Mutating a helical minibinder against an archaeal VapC9 protein

The starting design was a 65-residue helical minibinder, modelled with its first helix lying along a helix of the target, VapC9, a PIN-like domain-containing protein from Archaea. Structures and outcomes alike were computational predictions, with no experimental measurements behind them.

Target sequence: MDLIIDACGWTAAVDASVNLDHALLPLVGRPTWLVPEGVREELSAIDLQRRGLLLALLDQRATVVEAPEAGLHPDDHIVDLAVQRRAATLTVDRGLKGRLIQAGCPVIEVVDGHRLRRIDP

Starting binder sequence: SISKEEFERELKEEIKRTGGDLAEAIIRVVERRGISFEEAAELLPEFAEEIRDAKERLERRRRAQ

Here is the predicted structure of the unmutated complex.
Amino acid sequence: MDLIIDACGWTAAVDASVNLDHALLPLVGRPTWLVPEGVREELSAIDLQRRGLLLALLDQRATVVEAPEAGLHPDDHIVDLAVQRRAATLTVDRGLKGRLIQAGCPVIEVVDGHRLRRIDP
Amino acid sequence: SISKEEFERELKEEIKRTGGDLAEAIIRVVERRGISFEEAAELLPEFAEEIRDAKERLERRRRAQ
Repeated sequence: MDLIIDACGWTAAVDASVNLDHALLPLVGRPTWLVPEGVREELSAIDLQRRGLLLALLDQRATVVEAPEAGLHPDDHIVDLAVQRRAATLTVDRGLKGRLIQAGCPVIEVVDGHRLRRIDP
Repeated sequence: SISKEEFERELKEEIKRTGGDLAEAIIRVVERRGISFEEAAELLPEFAEEIRDAKERLERRRRAQ
């Protein structure tokens, strides 16, 4: 199953020191990680305090997906991509979560400040 | 011993060499440099859980011999 990475979901997992390889395995198996290009740009700006170590991991694991048009909001890109790929999405944004569930797509979220949970539509 | 900057640089390279297997990357650097996992966690406290997982993976590997 593919996994889409949202910037807030990545940030929450990093801040909680979640071991993503361990935590994702029971939820989505060994996913192909998809990162919308707008999210990748956001993450570059955010991850300087980690000295790029977790971003280096992301860059080895993920495929950056080009936006279908300039100026497309990252949330809109995420929902479109999730439907197209039948992918799960890592996010903690309640609005985006509601949109994804309404669209029939699973959500992976950081809970209790240290673990992941899967929510199915 | 190894500085924080040297550990980070080597770990980034090993992350590339392992294709994103962070636990294996940590094991390789820790063993190559002859430091303990506890020293590694002191150098990168923000990754203490990942370093602990790497230690557990190595211990499981050694018990399976």

The binder's Leu11, Lys12, Ile15 and Phe47 gathered around target Leu53, with Ile15 also reaching Leu57 and Phe47 reaching Leu54. Binder Glu8 formed a salt bridge with target Arg51, whose backbone accepted a hydrogen bond from Lys12, and binder Lys16 rested against target Gln60. At the edges, the backbones of binder Gly20 and Glu46 hydrogen-bonded to target Arg61 and Ser17, respectively, and binder Asp53 bonded to target Asn19. Each variant was made from the current lead, initially this design, and compared with it.

L11K+E50F scored below the starting design. In helix 1, Leu11 had lain against target Leu53, while Glu50 in helix 4 only grazed target Val18 and Asn19. The variant could not be placed reliably, perhaps because lysine brought a charge to a hydrophobic contact.

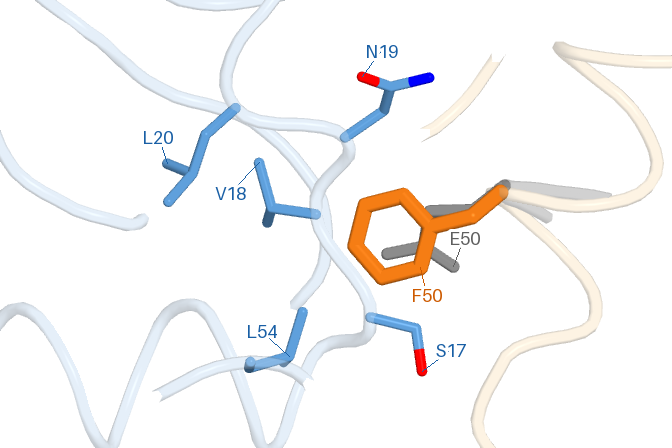
E50F near target Val18 and Asn19, overlaid on the earlier pose, with the old side chain gray, the new one orange and target residues blue. Throughout, dashed lines are the polar contacts of just the one model drawn; the discussion ignores those that don't recur across predictions.

K4A+E50D+D53N was also a poorer predicted binder, with no dependable pose. Alanine removed a positive charge near target Arg51, but also Lys4's packing there. Asparagine neutralized the binder's partner for target Asn19, and aspartate shortened a marginal contact.

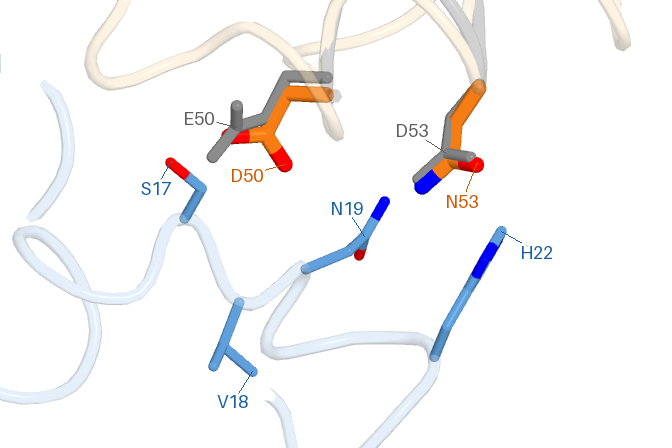
E50D and D53N beside target Ser17, Val18, Asn19 and His22.

The calculation disfavored L44W+D53H. Tryptophan enlarged a loop residue that had only brushed target Leu53, and histidine replaced the aspartate bonded to target Asn19. The placement was too uncertain to show which mattered.

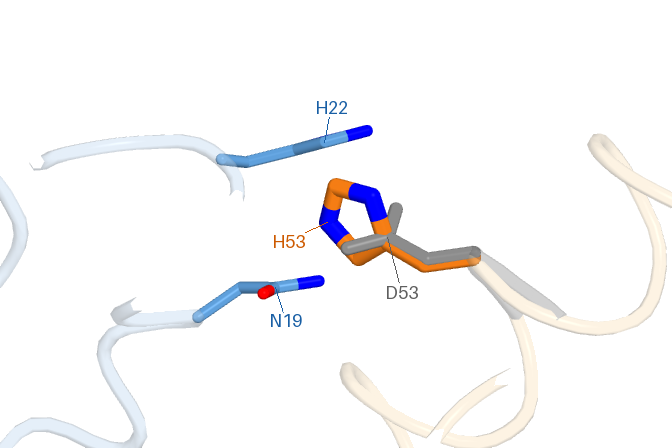
D53H near target Asn19 and His22, overlaid on the earlier pose.

I2M+K12I+F47Y scored above the starting design and became the current lead. Ile12 gave up lysine's hydrogen bond to the target backbone and packed against Gly52, Leu53 and Ala56, a largely nonpolar surface that plausibly suited it better. Binder Tyr47 retained phenylalanine's contacts with target Leu53 and Leu54, and Met2 made no lasting contact. Their separate contributions were not established.

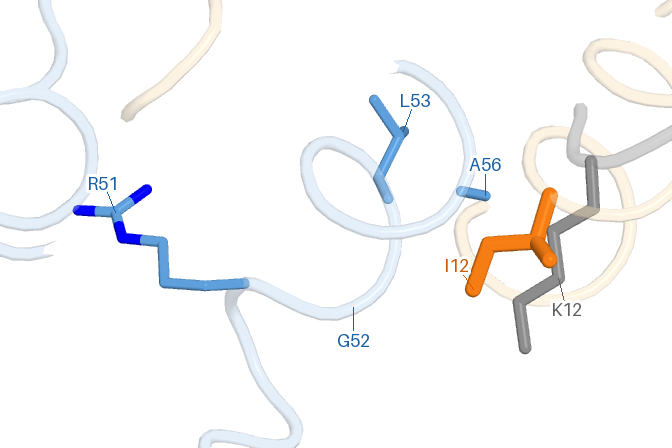
K12I beside target Arg51, Gly52, Leu53 and Ala56.

I12A+G19N+Y47F was expected to be a much weaker binder, and its position on the target was uncertain. Alanine probably left the patch under Ile12 poorly covered, although the variant also lost the hydroxyl of Tyr47 and a flexible loop glycine near target Gln60.

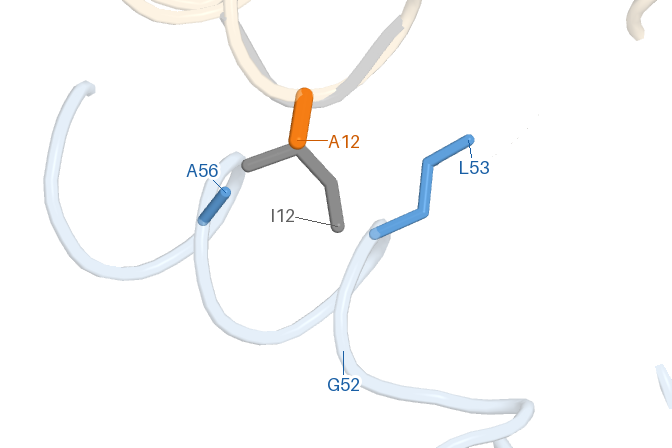
I12A near target Gly52, Leu53 and Ala56, overlaid on the earlier pose.

K16Y+G20W scored far below the current lead, without a trustworthy pose. Lys16 had been just within reach of target Gln60, and the backbone of Gly20 had bonded to target Arg61. Two large rings may have crowded this edge or distorted the binder's loop.

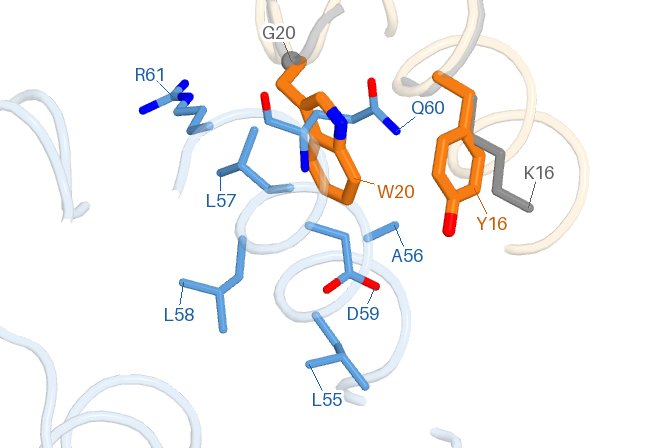
G20W and K16Y along target Leu55 to Arg61, overlaid on the earlier pose.

E49G+E50N was strongly favored and took over as the current lead. Both helix 4 glutamates had rested on target Asn19. Now Gly49 made no steady contact, while Asn50 hydrogen-bonded to the backbone of target Val14, a role suited to an amide, which can donate to a carbonyl. The binder shifted, bringing Lys4 and Glu8 against target Arg51 and losing the contacts of Ile12, Ile15 and Tyr47 with target Gly52, Leu53 and Leu54, respectively. The new bond may have helped, but neither mutation was tried alone.

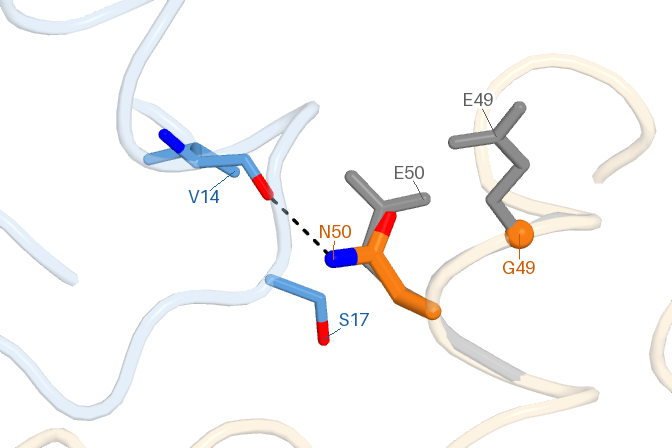
E50N and E49G near target Val14 and Ser17, with the old binder overlaid on the new pose.

K4W+I12W+N50Y was a far poorer predicted binder. Tyr50 leaned on target Val18 instead of bonding to Val14, Trp12 touched target Gly52 and Ala56 but no longer Leu53, and Trp4 lost contact with target Arg51. The pose moved, breaking Glu8's salt bridge and the hydrogen bond from binder Asp53 to target Ser17. The added bulk apparently displaced useful contacts.

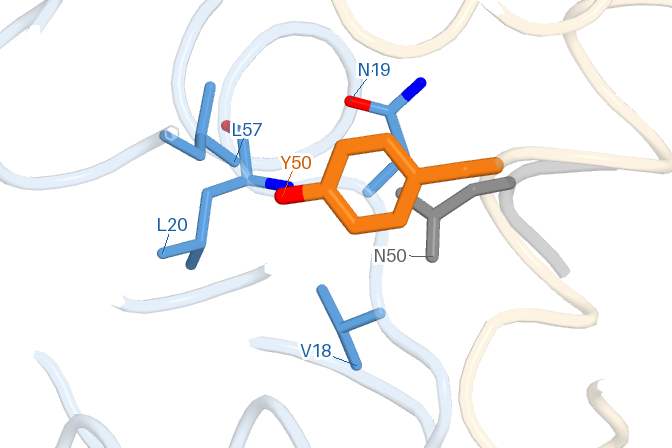
N50Y near target Val18, Asn19, Leu20 and Leu57, with the old binder overlaid on the new pose.

K16R+L44F scored well below the current lead. Arg16 kept the charge but hardly reached target Gln60, and Phe44 lost leucine's packing against target Arg51. Binder Lys4 and Glu8 also stopped packing there, which seemed to outweigh the contacts Ile12 and Ile15 regained with target Gly52 and Leu53.

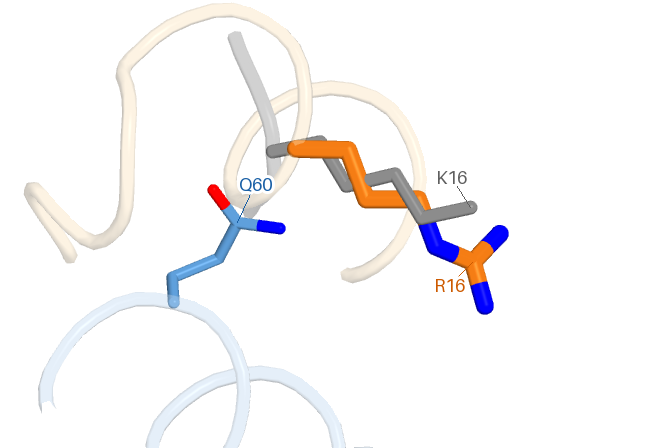
K16R beside target Gln60.

The calculation strongly disfavored L11F+L44S and found no convincing arrangement for it. The two leucines had touched target Leu53 and Arg51, respectively. Phenylalanine may have overfilled the first site, while serine offered little nonpolar surface at the second.

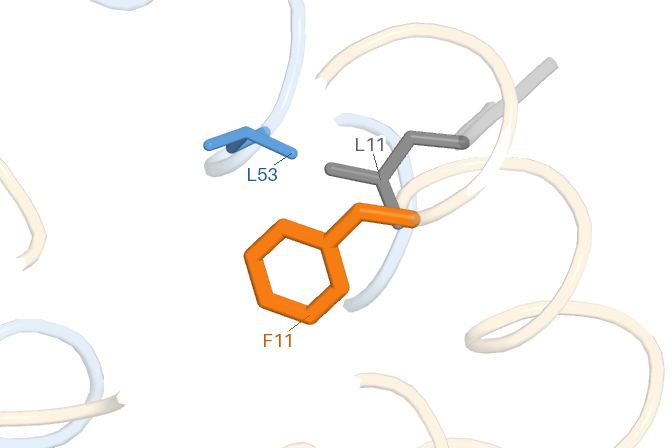
L11F beside target Leu53.

E8A+K16F was predicted to bind much more weakly, and its docking was unresolved. Alanine could not make Glu8's salt bridge to target Arg51, and phenylalanine put a rigid ring where flexible Lys16 had met polar target Gln60. Either could have been responsible.

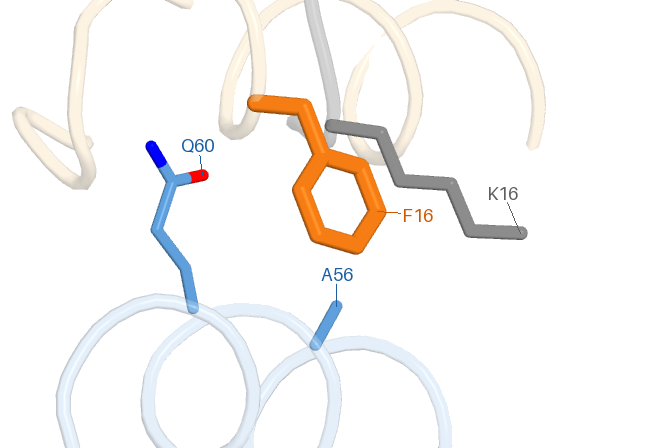
K16F beside target Ala56 and Gln60.

L11V+A23L was a better predicted binder and became the current lead. The smaller Val11 only skimmed target Leu53, whereas Leu23 in helix 2 reached target Ser17, making a contact that alanine had lacked. That extra packing was a plausible source of the gain, though valine may have contributed.

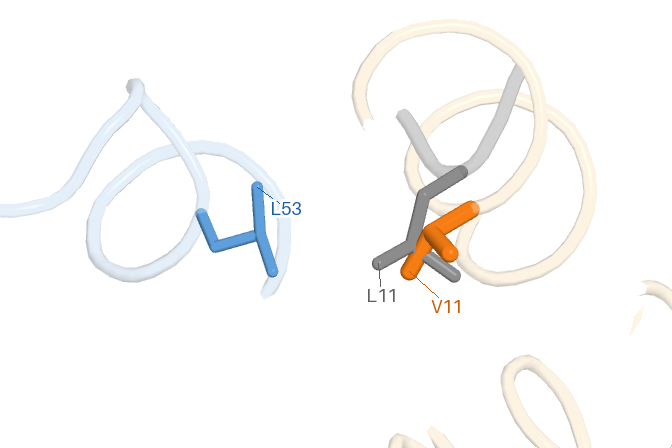
L11V beside target Leu53.

I12V+L22E fell far below the current lead and had no reliable pose. Valine trimmed the side chain covering target Leu53 and Ala56. Glutamate replaced the helix 2 leucine lying against target Leu57, where burying a charge would probably be costly.

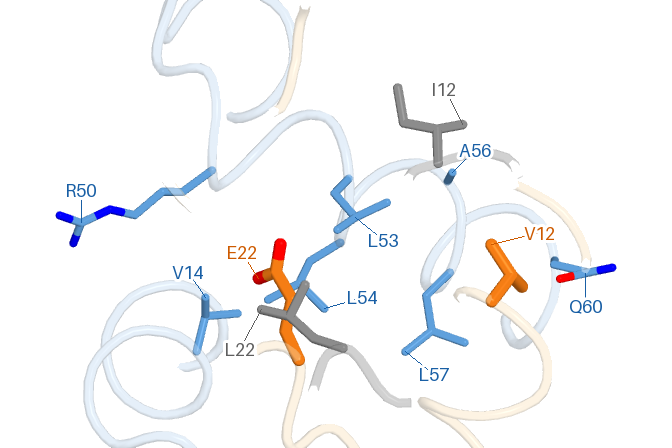
L22E and I12V near target Leu53, Leu54, Ala56 and Leu57.

E5A+E8I scored about level with the current lead, which was retained. Ala5 lost a faint contact with target Arg51, and Ile8 still packed against that arginine without the salt bridge. Binder Glu46 formed one instead, suggesting that the compensating charge could come from elsewhere.

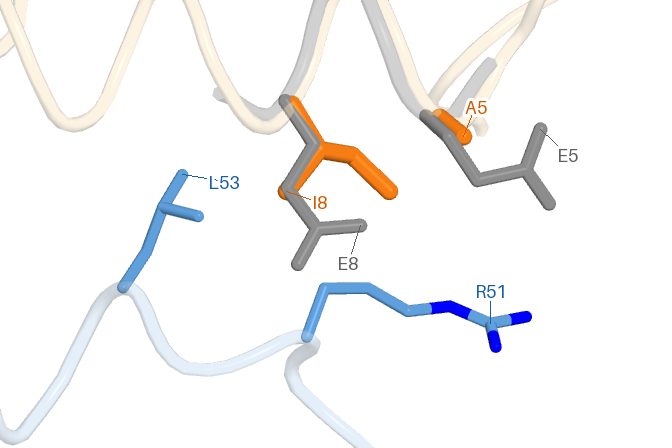
E8I and E5A near target Arg51 and Leu53.

I12M+G20Q was heavily disfavored, leaving the binding position in doubt. Flexible methionine may have fitted target Leu53 and Ala56 less snugly than branched isoleucine. Glutamine also replaced a loop glycine at the fringe of target Leu57 and Gln60, possibly straining the turn.

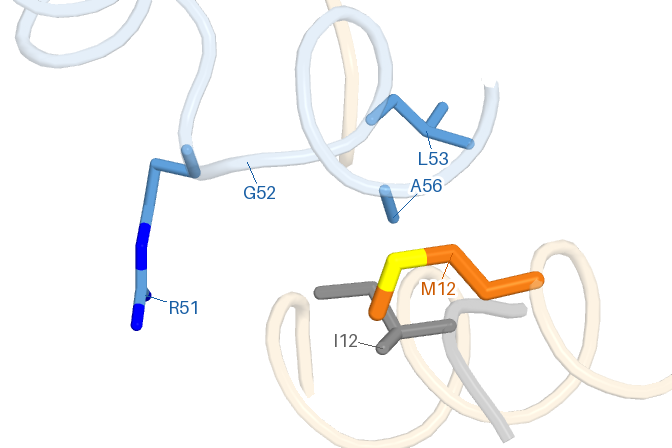
I12M beside target Arg51, Gly52, Leu53 and Ala56.

K16R+L43D was expected to be a far weaker binder, and no clear pose emerged. Arginine again replaced the lysine resting on target Gln60. Leu43 in helix 3 had scarcely met target Arg51, so its contacts explained little; aspartate may have unsettled the binder's own fold.

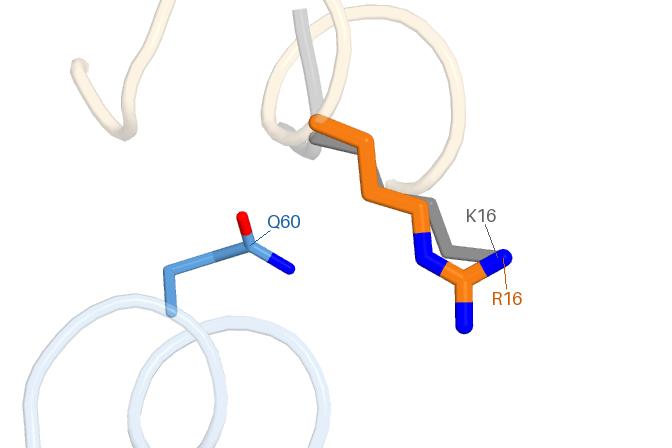
K16R near target Gln60, overlaid on the earlier pose.

I12T+D53S scored far below the current lead. The smaller, polar Thr12 kept only slight contact with target Leu53 and Ala56, and binder Ser53 lost aspartate's hydrogen bond and packing with target Ser17. New contacts from binder Glu5, Glu8 and Val11 to target Arg51, Gly52 and Leu53 evidently did not compensate.

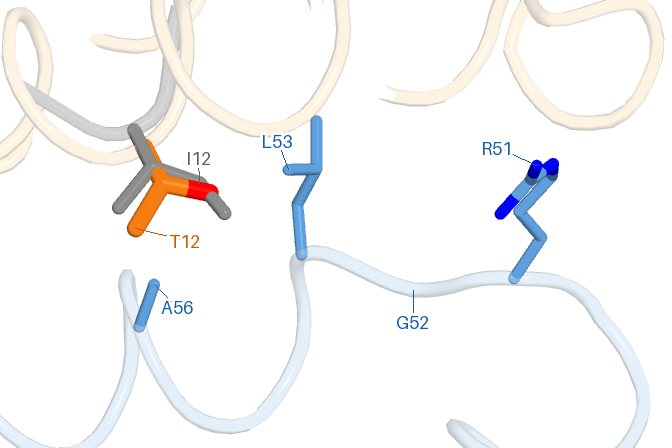
I12T beside target Arg51, Gly52, Leu53 and Ala56.

I15K+L22V was a poorer predicted binder. Both original side chains had packed against target Leu57. In the variant's different pose, Lys15 lay on target Leu53 and Ala56 and Val22 on target Gln60, suggesting that hydrophobic cover for Leu57 mattered.

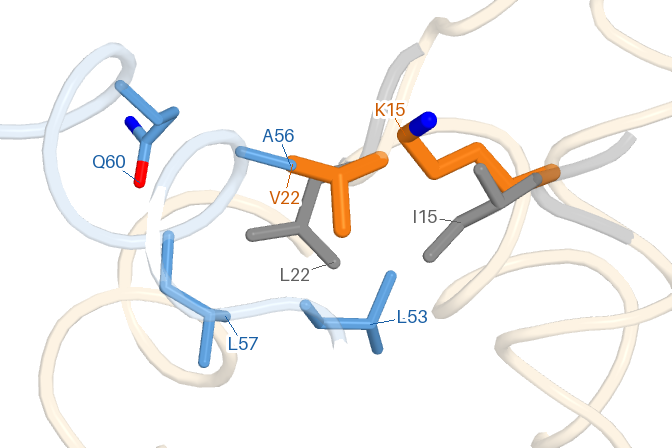
I15K and L22V near target Leu53, Ala56, Leu57 and Gln60, with the old binder overlaid on the new pose.

G19V+N50Q was strongly disfavored and could not be positioned with confidence. Asn50 had bonded to both target Ser17 and the Val14 backbone, and glutamine's extra carbon may have spoiled that geometry. Valine could also have strained the binder loop beside target Gln60 and Arg61.

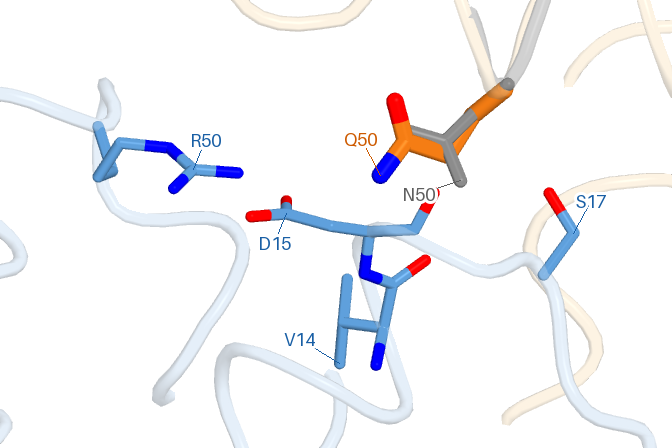
N50Q near target Val14, Asp15, Ser17 and Arg50, overlaid on the earlier pose.

The best design overall carried I2M+L11V+K12I+A23L+F47Y+E49G+E50N. It scored far above the starting design, with a confidently predicted interface.

Final binder sequence: SMSKEEFEREVIEEIKRTGGDLLEAIIRVVERRGISFEEAAELLPEYAGNIRDAKERLERRRRAQ

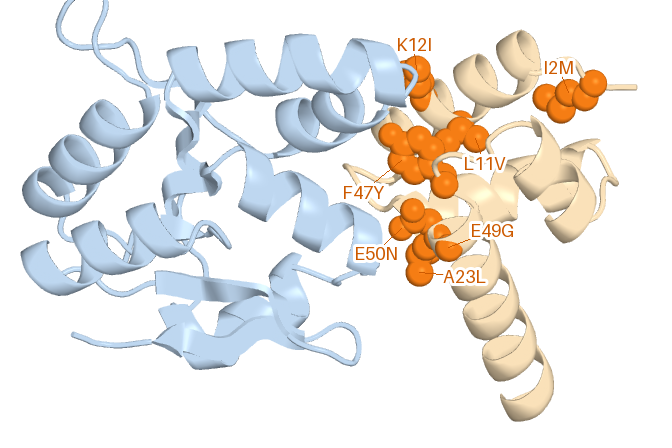
The final complex, with the target pale blue, the binder pale orange and the mutated side chains as orange spheres.

Because mutations came in groups, the lessons for individual positions remained inferences. The predictions favored medium-sized hydrophobic side chains over target Leu53, Ala56 and Leu57, supplied by binder Ile12, Ile15 and Leu22. Binder Tyr47 added packing against target Leu53 and Arg50, plus a hydrogen bond to the Arg50 backbone. Target Arg51 was best served by packing from binder Glu8, Leu44 and Glu46, with an acidic partner that did not have to sit at position 8.

At the polar edge, the predictions favored short hydrogen-bonding side chains: binder Asn50 for the target's Val14 backbone and Ser17, and binder Asp53 for Ser17, with Leu23 packed alongside. They disfavored variants that put charges against the target's leucines, replaced binder Ile12 or Asn50, exchanged Lys16 beside target Gln60 for arginine or a ring, or added side chains to the binder's loop glycines at 19 and 20.